Client: The site on this NUDIX hydrolase mixes exposed loop backbone, acidic side chains, an arginine and a little nonpolar surface. How does a nanobody suit all of that at once?

The target: MLMTTAKPLMILIAGPYRSGTGDHPDLLAANLRRLEEAAWPIFRAGHVPMIGEWVALPVLRGAGTDGVGDPIAQEVLYPTAQRLLQHCDAVLRLPGASTGADQDVAIARERGVPVYYDVADVPGVAA

The starting nanobody: QVQLVESGGGMVQPGGSLRLSCAASGFTFSDEAMSWVRRAPGKGPEWVSVINNDGGPSSYADSVEGRFTISRDNAKNTLYLQMNSLKPEDTALYYCARSTYSGTGPKYDYWGQGTQVTVSS

Computed backbone of the complex, before any changes:
Amino acid sequence: MLMTTAKPLMILIAGPYRSGTGDHPDLLAANLRRLEEAAWPIFRAGHVPMIGEWVALPVLRGAGTDGVGDPIAQEVLYPTAQRLLQHCDAVLRLPGASTGADQDVAIARERGVPVYYDVADVPGVAA
Amino acid sequence: QVQLVESGGGMVQPGGSLRLSCAASGFTFSDEAMSWVRRAPGKGPEWVSVINNDGGPSSYADSVEGRFTISRDNAKNTLYLQMNSLKPEDTALYYCARSTYSGTGPKYDYWGQGTQVTVSS
């Protein structure tokens, strides 16, 4: 039997998005960009990076709202991340206070999937 | 009770620099986005800059970008505004504010008394 180590993983990048921004659009955008900085090394390692906001924000637009401050946003952001995590193989938890990211880690641990705290610890990421 | 106390204003010639400070108390400073807002004579408030709770991400009004730098020291509960290349149109009373954003634009919870910046020849 040949073992292959090349199977792609789906890795959820979890970290601050709304926390500490006062929901200011420029700060939200900057936090999303900080999450996205981890996506390239994950992709280069042969994996699929995933950020919950990449999915949830278009869903919010479909619900007729543009703002994360709208009450419906909590009804979309949390369930989107929960549903995505059922299909993710690992979580990368980036630094910074975030209730949503803490929930993502808790769910990952309940499912028994790995949680990484440094992108360098993701399998296949070059030092 | 929330308190914000601005300082560091003064008179300066065009092209000069000033550094404003805002001492915060009565809330968990490190949990909040913070803004600088200014009010020129006879004008309403104009947003100047905002900074994330952790001091990383920040944003600026077009009129000050490249000249002003917002920063914070969460250990000292203090917000800063470094103002370089000052212009006469920067003359205003400068306020520190705890800020939020809604669909209708920025909102500001709690304003200090302000610190006067005057830029003139």
């Amino acid at each position: 039997m040949l073992m292959t180590t090349a199977k792609p993983l789906m890795i959820l990048i979890a970290g601050p998005y709304r926390s500490g921004t006062g929901d200011h659009p420029d700060l939200l955008a900057a936090n999303l960009r900080r999450l996205e900085e981890a996506a390239w090394p994950i992709f280069r390692a042969g994996h699929v990076p995933m950020i919950g906001e990449w999915v949830a924000l278009p869903v919010l637009r479909g619900a007729g709202t543009d703002g994360v401050g709208d009450p419906i946003a909590q009804e979309v952001l949390y369930p989107t991340a929960q549903r995505l995590l059922q299909h993710c193989d690992a979580v990368l938890r980036l630094p910074g206070a975030s209730t949503g990211a803490d929930q993502d880690v808790a769910i990952a641990r309940e499912r028994g999937v790995p949680v990484y705290y440094d992108v360098a610890d993701v399998p296949g990421v070059a030092a | 009770q929330v308190q914000l106390v601005e300082s560091g204003g003064g008179m300066v010639q065009p092209g000069g620099s000033l550094r404003l400070s805002c001492a915060a108390s009565g809330f968990t400073f490190s949990d909040e986005a913070m803004s600088w807002v200014r009010r020129a004579p006879g004008k309403g408030p104009e947003w100047v800059s905002v900074i994330n709770n952790d001091g990383g991400p920040s944003s600026y009004a077009d009129s000050v970008e490249g000249r002003f730098t917002i920063s914070r020291d969460n250990a000292k509960n203090t917000l800063y505004l470094q103002m370089n290349s000052l212009k006469p149109e920067d003359t205003a009373l400068y306020y520190c504010a705890r800020s939020t954003y809604s669909g209708t634009g920025p909102k500001y919870d709690y304003w200090g008394q302000g610190t006067q910046v005057t830029v003139s020849s």

Consultant: Every structure and binding verdict here comes from computation, not experiment. Numbering is sequential along each chain, with no antibody scheme. The binder's CDR2 lies against a target helix carrying D26, L27, A30 and R34, while all three CDRs meet the target loop from G20 to H24.

Client: The first trial is G103R in CDR3, where the glycine has no steady target contact. Is that version a better binder?

Consultant: No, the two are predicted to be on par, so the start remains our baseline, the best design so far. The arginine forms a salt bridge with target D70, with no evident benefit.

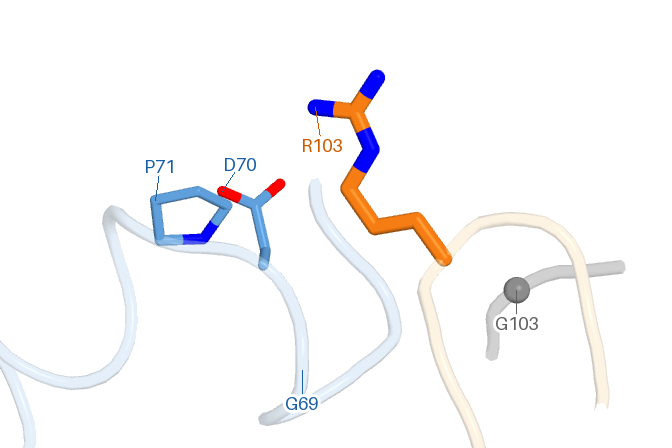
G103R near target G69, D70 and P71, with the old side chain gray, the new one orange and target residues blue. Here and below, any dashes link polar atoms that lie close in one sampled model; the discussion ignores those that don't recur across predictions.

Client: In CDR2, D54 forms a salt bridge with target R34, and S58 grazes target L27. Do D54E and S58R together improve binding?

Consultant: No, predicted binding is worse. The variant has no reliable pose, so contacts cannot explain the loss or assign it to either edit.

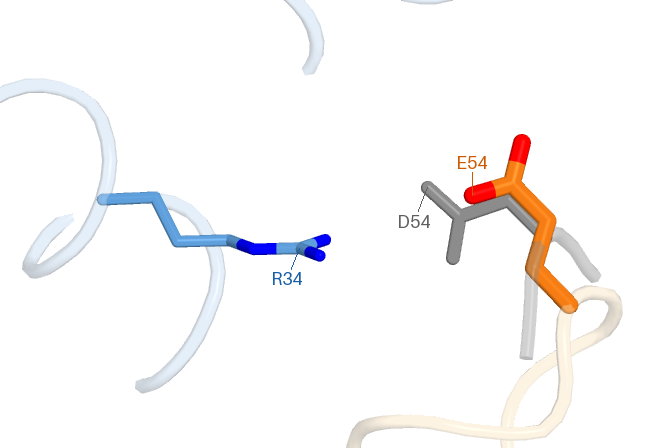
D54E beside target R34.

Client: A33 in CDR1 rests against target T21. Should I worry about A33L, or welcome it?

Consultant: Binding is predicted to worsen, and no dependable pose emerges. Leucine may be too large for the space against the target loop.

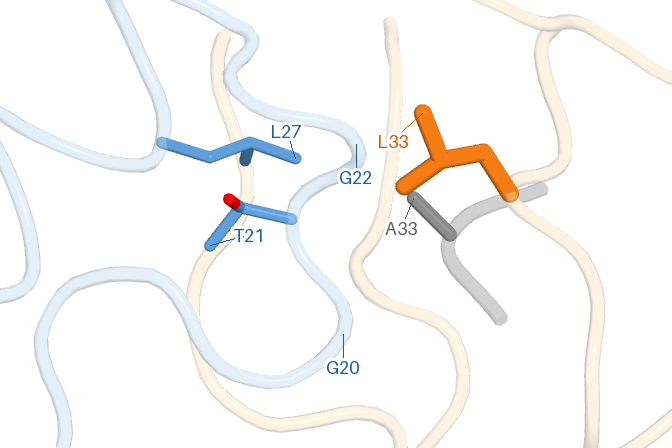
A33L with target G20, T21, G22 and L27.

Client: P57 in CDR2 sits against target A30 and R34. Does P57D reduce affinity or raise it?

Consultant: Predicted affinity increases, and P57D enters the baseline. The aspartate keeps the A30 contact and forms a salt bridge with R34, while binder D54 loses its own. Position 57 may be the better place from which to pair with that arginine.

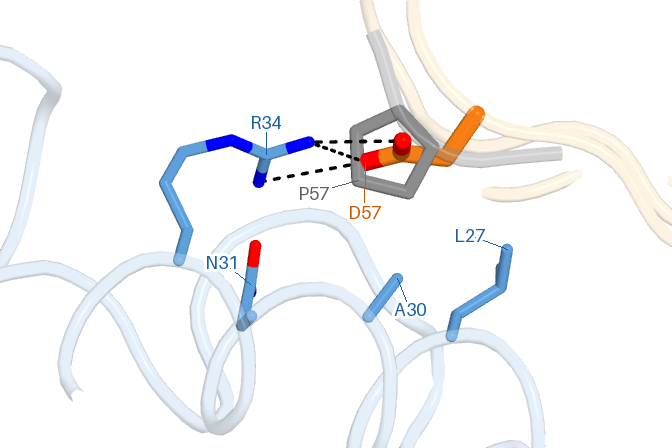
P57D with target L27, A30, N31 and R34.

Client: S59 in CDR2 hydrogen-bonds to target D26. Y101 in CDR3 shares a backbone hydrogen bond with target G22 and lies against D23, H24 and P25. With S59F and Y101A, does the binder hold on any differently?

Consultant: Not really; the modelled hold is about the same, and the baseline stays. F59 touches target D26, L27 and A30 without the hydrogen bond, A101 only brushes G22 and D23, and binder D57 leaves A30. New packing might offset the losses, but the two effects cannot be separated.

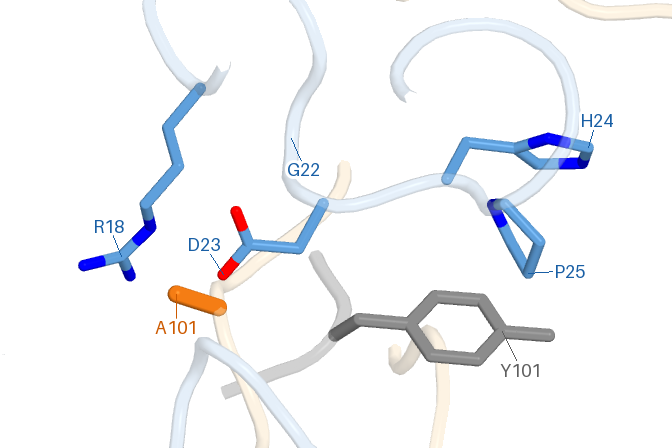
Y101A with target G22, D23, H24 and P25.

Client: Were the binder to carry S59H alone, replacing that serine bonded to target D26, how would it fare?

Consultant: Worse than the baseline, by prediction. Histidine still touches D26 but loses the hydrogen bond. Unlike phenylalanine, it adds no other packing, which may leave the loss uncompensated.

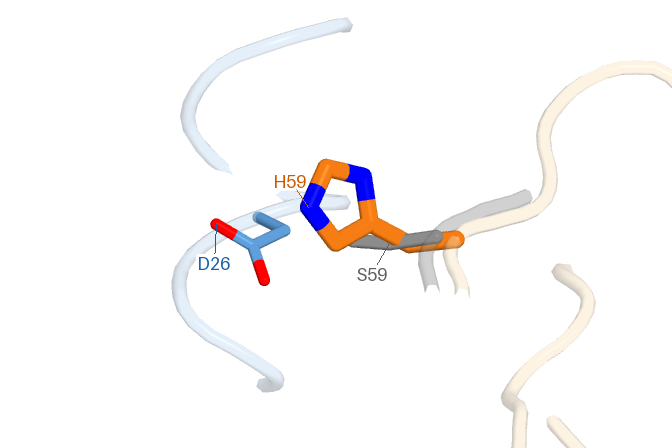
S59H beside target D26.

Client: N53 in CDR2 lies against target G20, their backbones hydrogen-bonded. Is the N53W version a better binder?

Consultant: No, it is predicted to be poorer. Tryptophan keeps both interactions and reaches target G96, and binder D54 regains its bridge to R34. These contacts do not explain the decline.

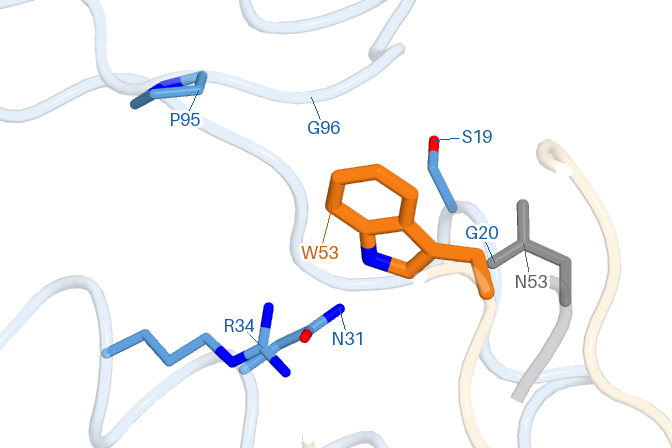
N53W with target G20, R34 and G96 among its neighbours.

Client: In CDR3, S99 skims target G22, and G103 now skims target G69 and D70. Does S99A with G103R improve binding?

Consultant: Yes, computed binding goes up, and both edits join P57D in the baseline. A99 still only skims G22. R103 hydrogen-bonds to the backbone of target T65, lies against D66 and makes a backbone hydrogen bond to it, while binder Y101 leaves D23 and P25. Engaging this second target loop may be what helps. However, G103R alone makes little difference in the starting design and S99A is not tried alone, so neither earns sole credit.

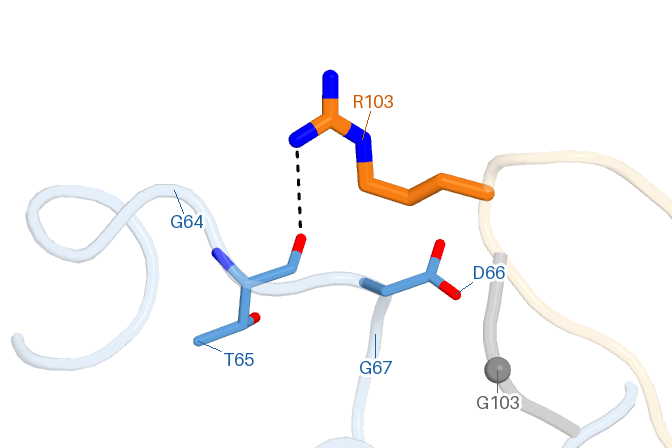
G103R near target T65 and D66, with the old binder laid onto the new pose.

Client: That leaves A99 hardly touching target G22. Is A99H cause for concern or for hope?

Consultant: Concern, as binding is expected to weaken. Histidine meets target H24, and binder Y101 regains D23, but binder R103 trades its D66 contacts for D70. The larger residue may shift CDR3 away from D66.

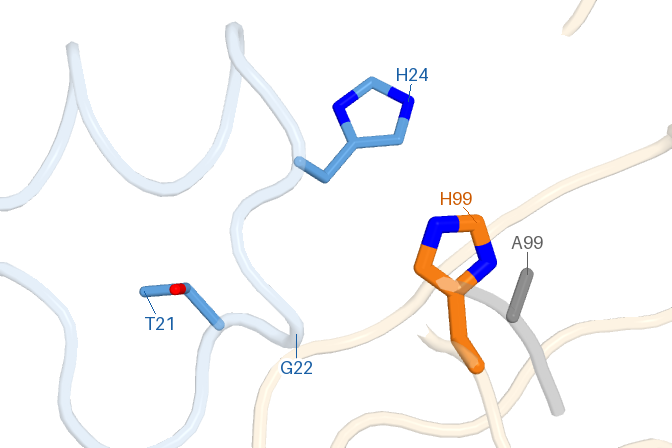
A99H with target T21, G22 and H24.

Client: Does A33Q, replacing the alanine against target T21, lower affinity or lift it?

Consultant: Predicted affinity falls sharply, and the binder cannot be placed with confidence. Since nonpolar leucine and polar glutamine both do worse here, size is the likelier problem.

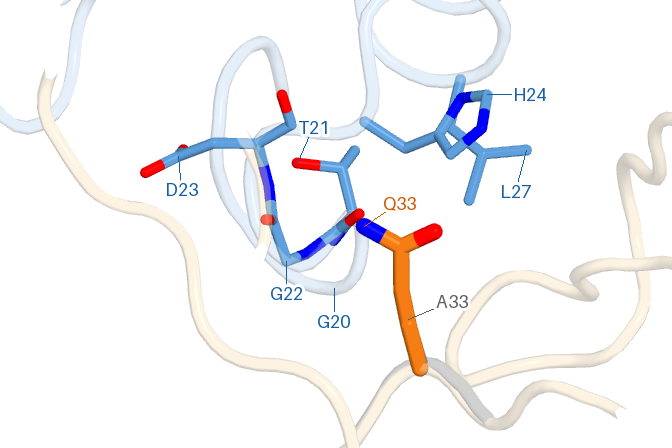
A33Q near target G20 to H24 and L27, with the variant laid onto the earlier design's pose.

Client: Binder D57 touches target A30 and pairs with R34. If we swap in D57I, does the hold change?

Consultant: Yes, the modelled hold is far weaker. Isoleucine touches target L27, A30, N31 and R34 but cannot form the salt bridge. Binder S59 also loses its bond to D26, and R103 its contacts with D66. With aspartate ahead of both proline and isoleucine, charge pairing seems to matter more here than nonpolar coverage.

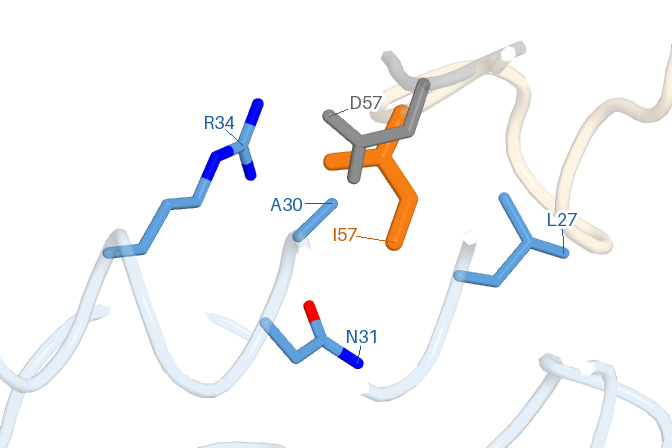
D57I with target L27, A30, N31 and R34.

Client: G56 in CDR2 makes no lasting target contact. How would G56K fare?

Consultant: It is expected to bind better, and it joins the baseline. The lysine only grazes target R34, another positive residue, so its contacts offer no clear reason.

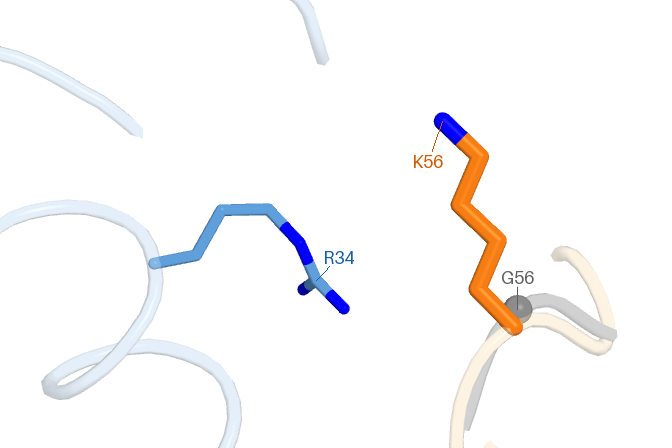
G56K beside target R34.

Client: Binder Y101 now bonds to the backbone of target G22 and rests on H24, while binder R103 leans on target D66. Is a version with Y101I and R103K better?

Consultant: No, it is predicted to be far poorer. I101 touches target D23 instead, and K103 touches P71. Binder S102 also loses the hydrogen bond and packing it has with D66 in the baseline. CDR3 seems to lose its footing on both loops, though either edit could be responsible.

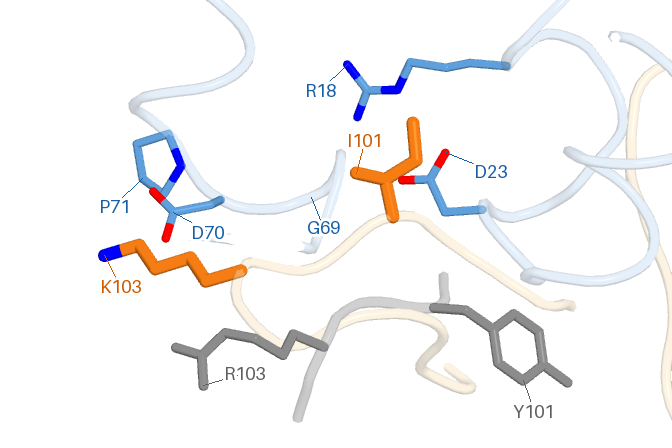
Y101I and R103K near target D23, D70 and P71, with the old binder laid onto the new pose.

Client: Binder K56 brushes target R34, and S59 hydrogen-bonds to target D26. Do K56F and S59K improve binding?

Consultant: No, computed binding is much worse. F56 still only brushes R34, and K59 touches D26 with neither a hydrogen bond nor a salt bridge, despite their opposite charges. Binder framework residue W47 loses its contact with target H24, and S102 loses D66. The missing hydrogen bonds may contribute, but neither edit is isolated.

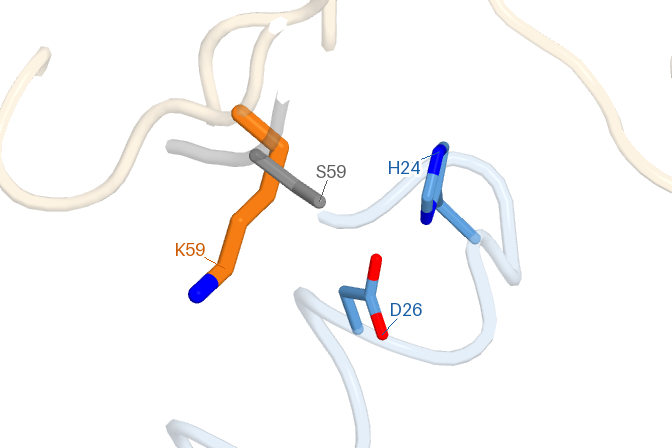
S59K with target H24 and D26.

Client: T100 in CDR3 lightly touches target G22 and D23. Should T100Y worry me or encourage me?

Consultant: Binding is predicted to worsen. Tyrosine settles against G22, binder Y101 regains D23 and P25, and R103 forms a salt bridge with target D70. Meanwhile binder W47 loses H24 and S102 loses D66, which may outweigh those gains.

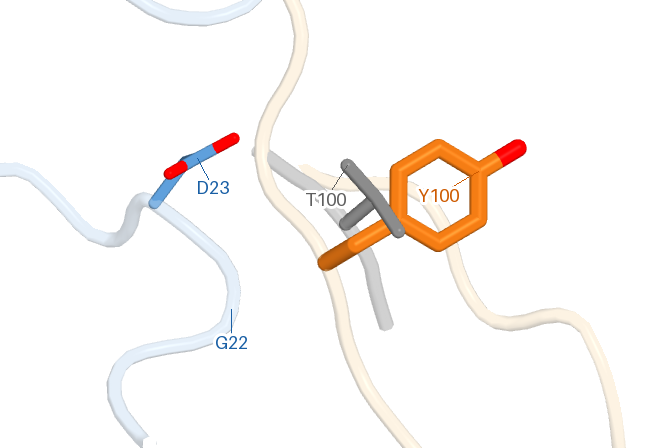
T100Y with target G22 and D23.

Client: Which design comes out best overall?

Consultant: The one carrying G56K, P57D, S99A and G103R. It is predicted to bind far better than the start, with moderate confidence in its modelled interface.

Its sequence: QVQLVESGGGMVQPGGSLRLSCAASGFTFSDEAMSWVRRAPGKGPEWVSVINNDGKDSSYADSVEGRFTISRDNAKNTLYLQMNSLKPEDTALYYCARATYSRTGPKYDYWGQGTQVTVSS

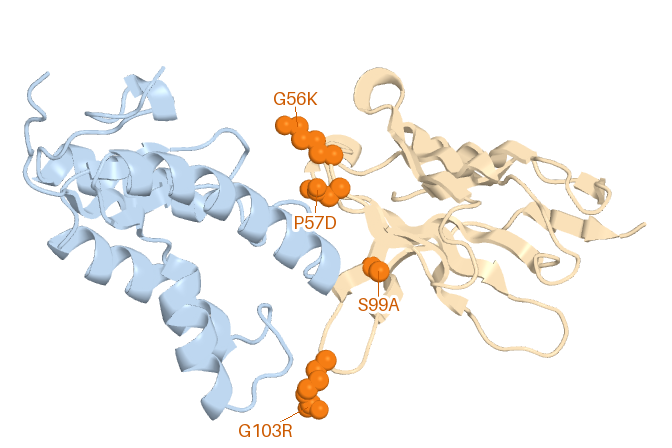
The final complex, with the target pale blue, the binder pale orange and side chains that differ from the start as orange spheres.

Client: So what does this target want from a binder?

Consultant: Along the helix, the predictions favor aspartate at binder position 57 to pair with target R34, and serine at 59 to hydrogen-bond with D26. Binder V50 and N52 cover target L27, and W47 and V50 meet H24, though no trial varies them. Lysine at 56 is favored for unclear reasons.

At the loops, the favored design keeps backbone hydrogen bonds from binder N53 and Y101 to target G20 and G22, with a small side chain at 33. It combines alanine at 99 with arginine at 103, and places binder S102 and R103 against target D66.

The predictions argue against bulky replacements at binder positions 33, 53, 99 and 100, a nonpolar residue at 57, and histidine at 59. They also disfavor extra contacts that come at the expense of those with target D66.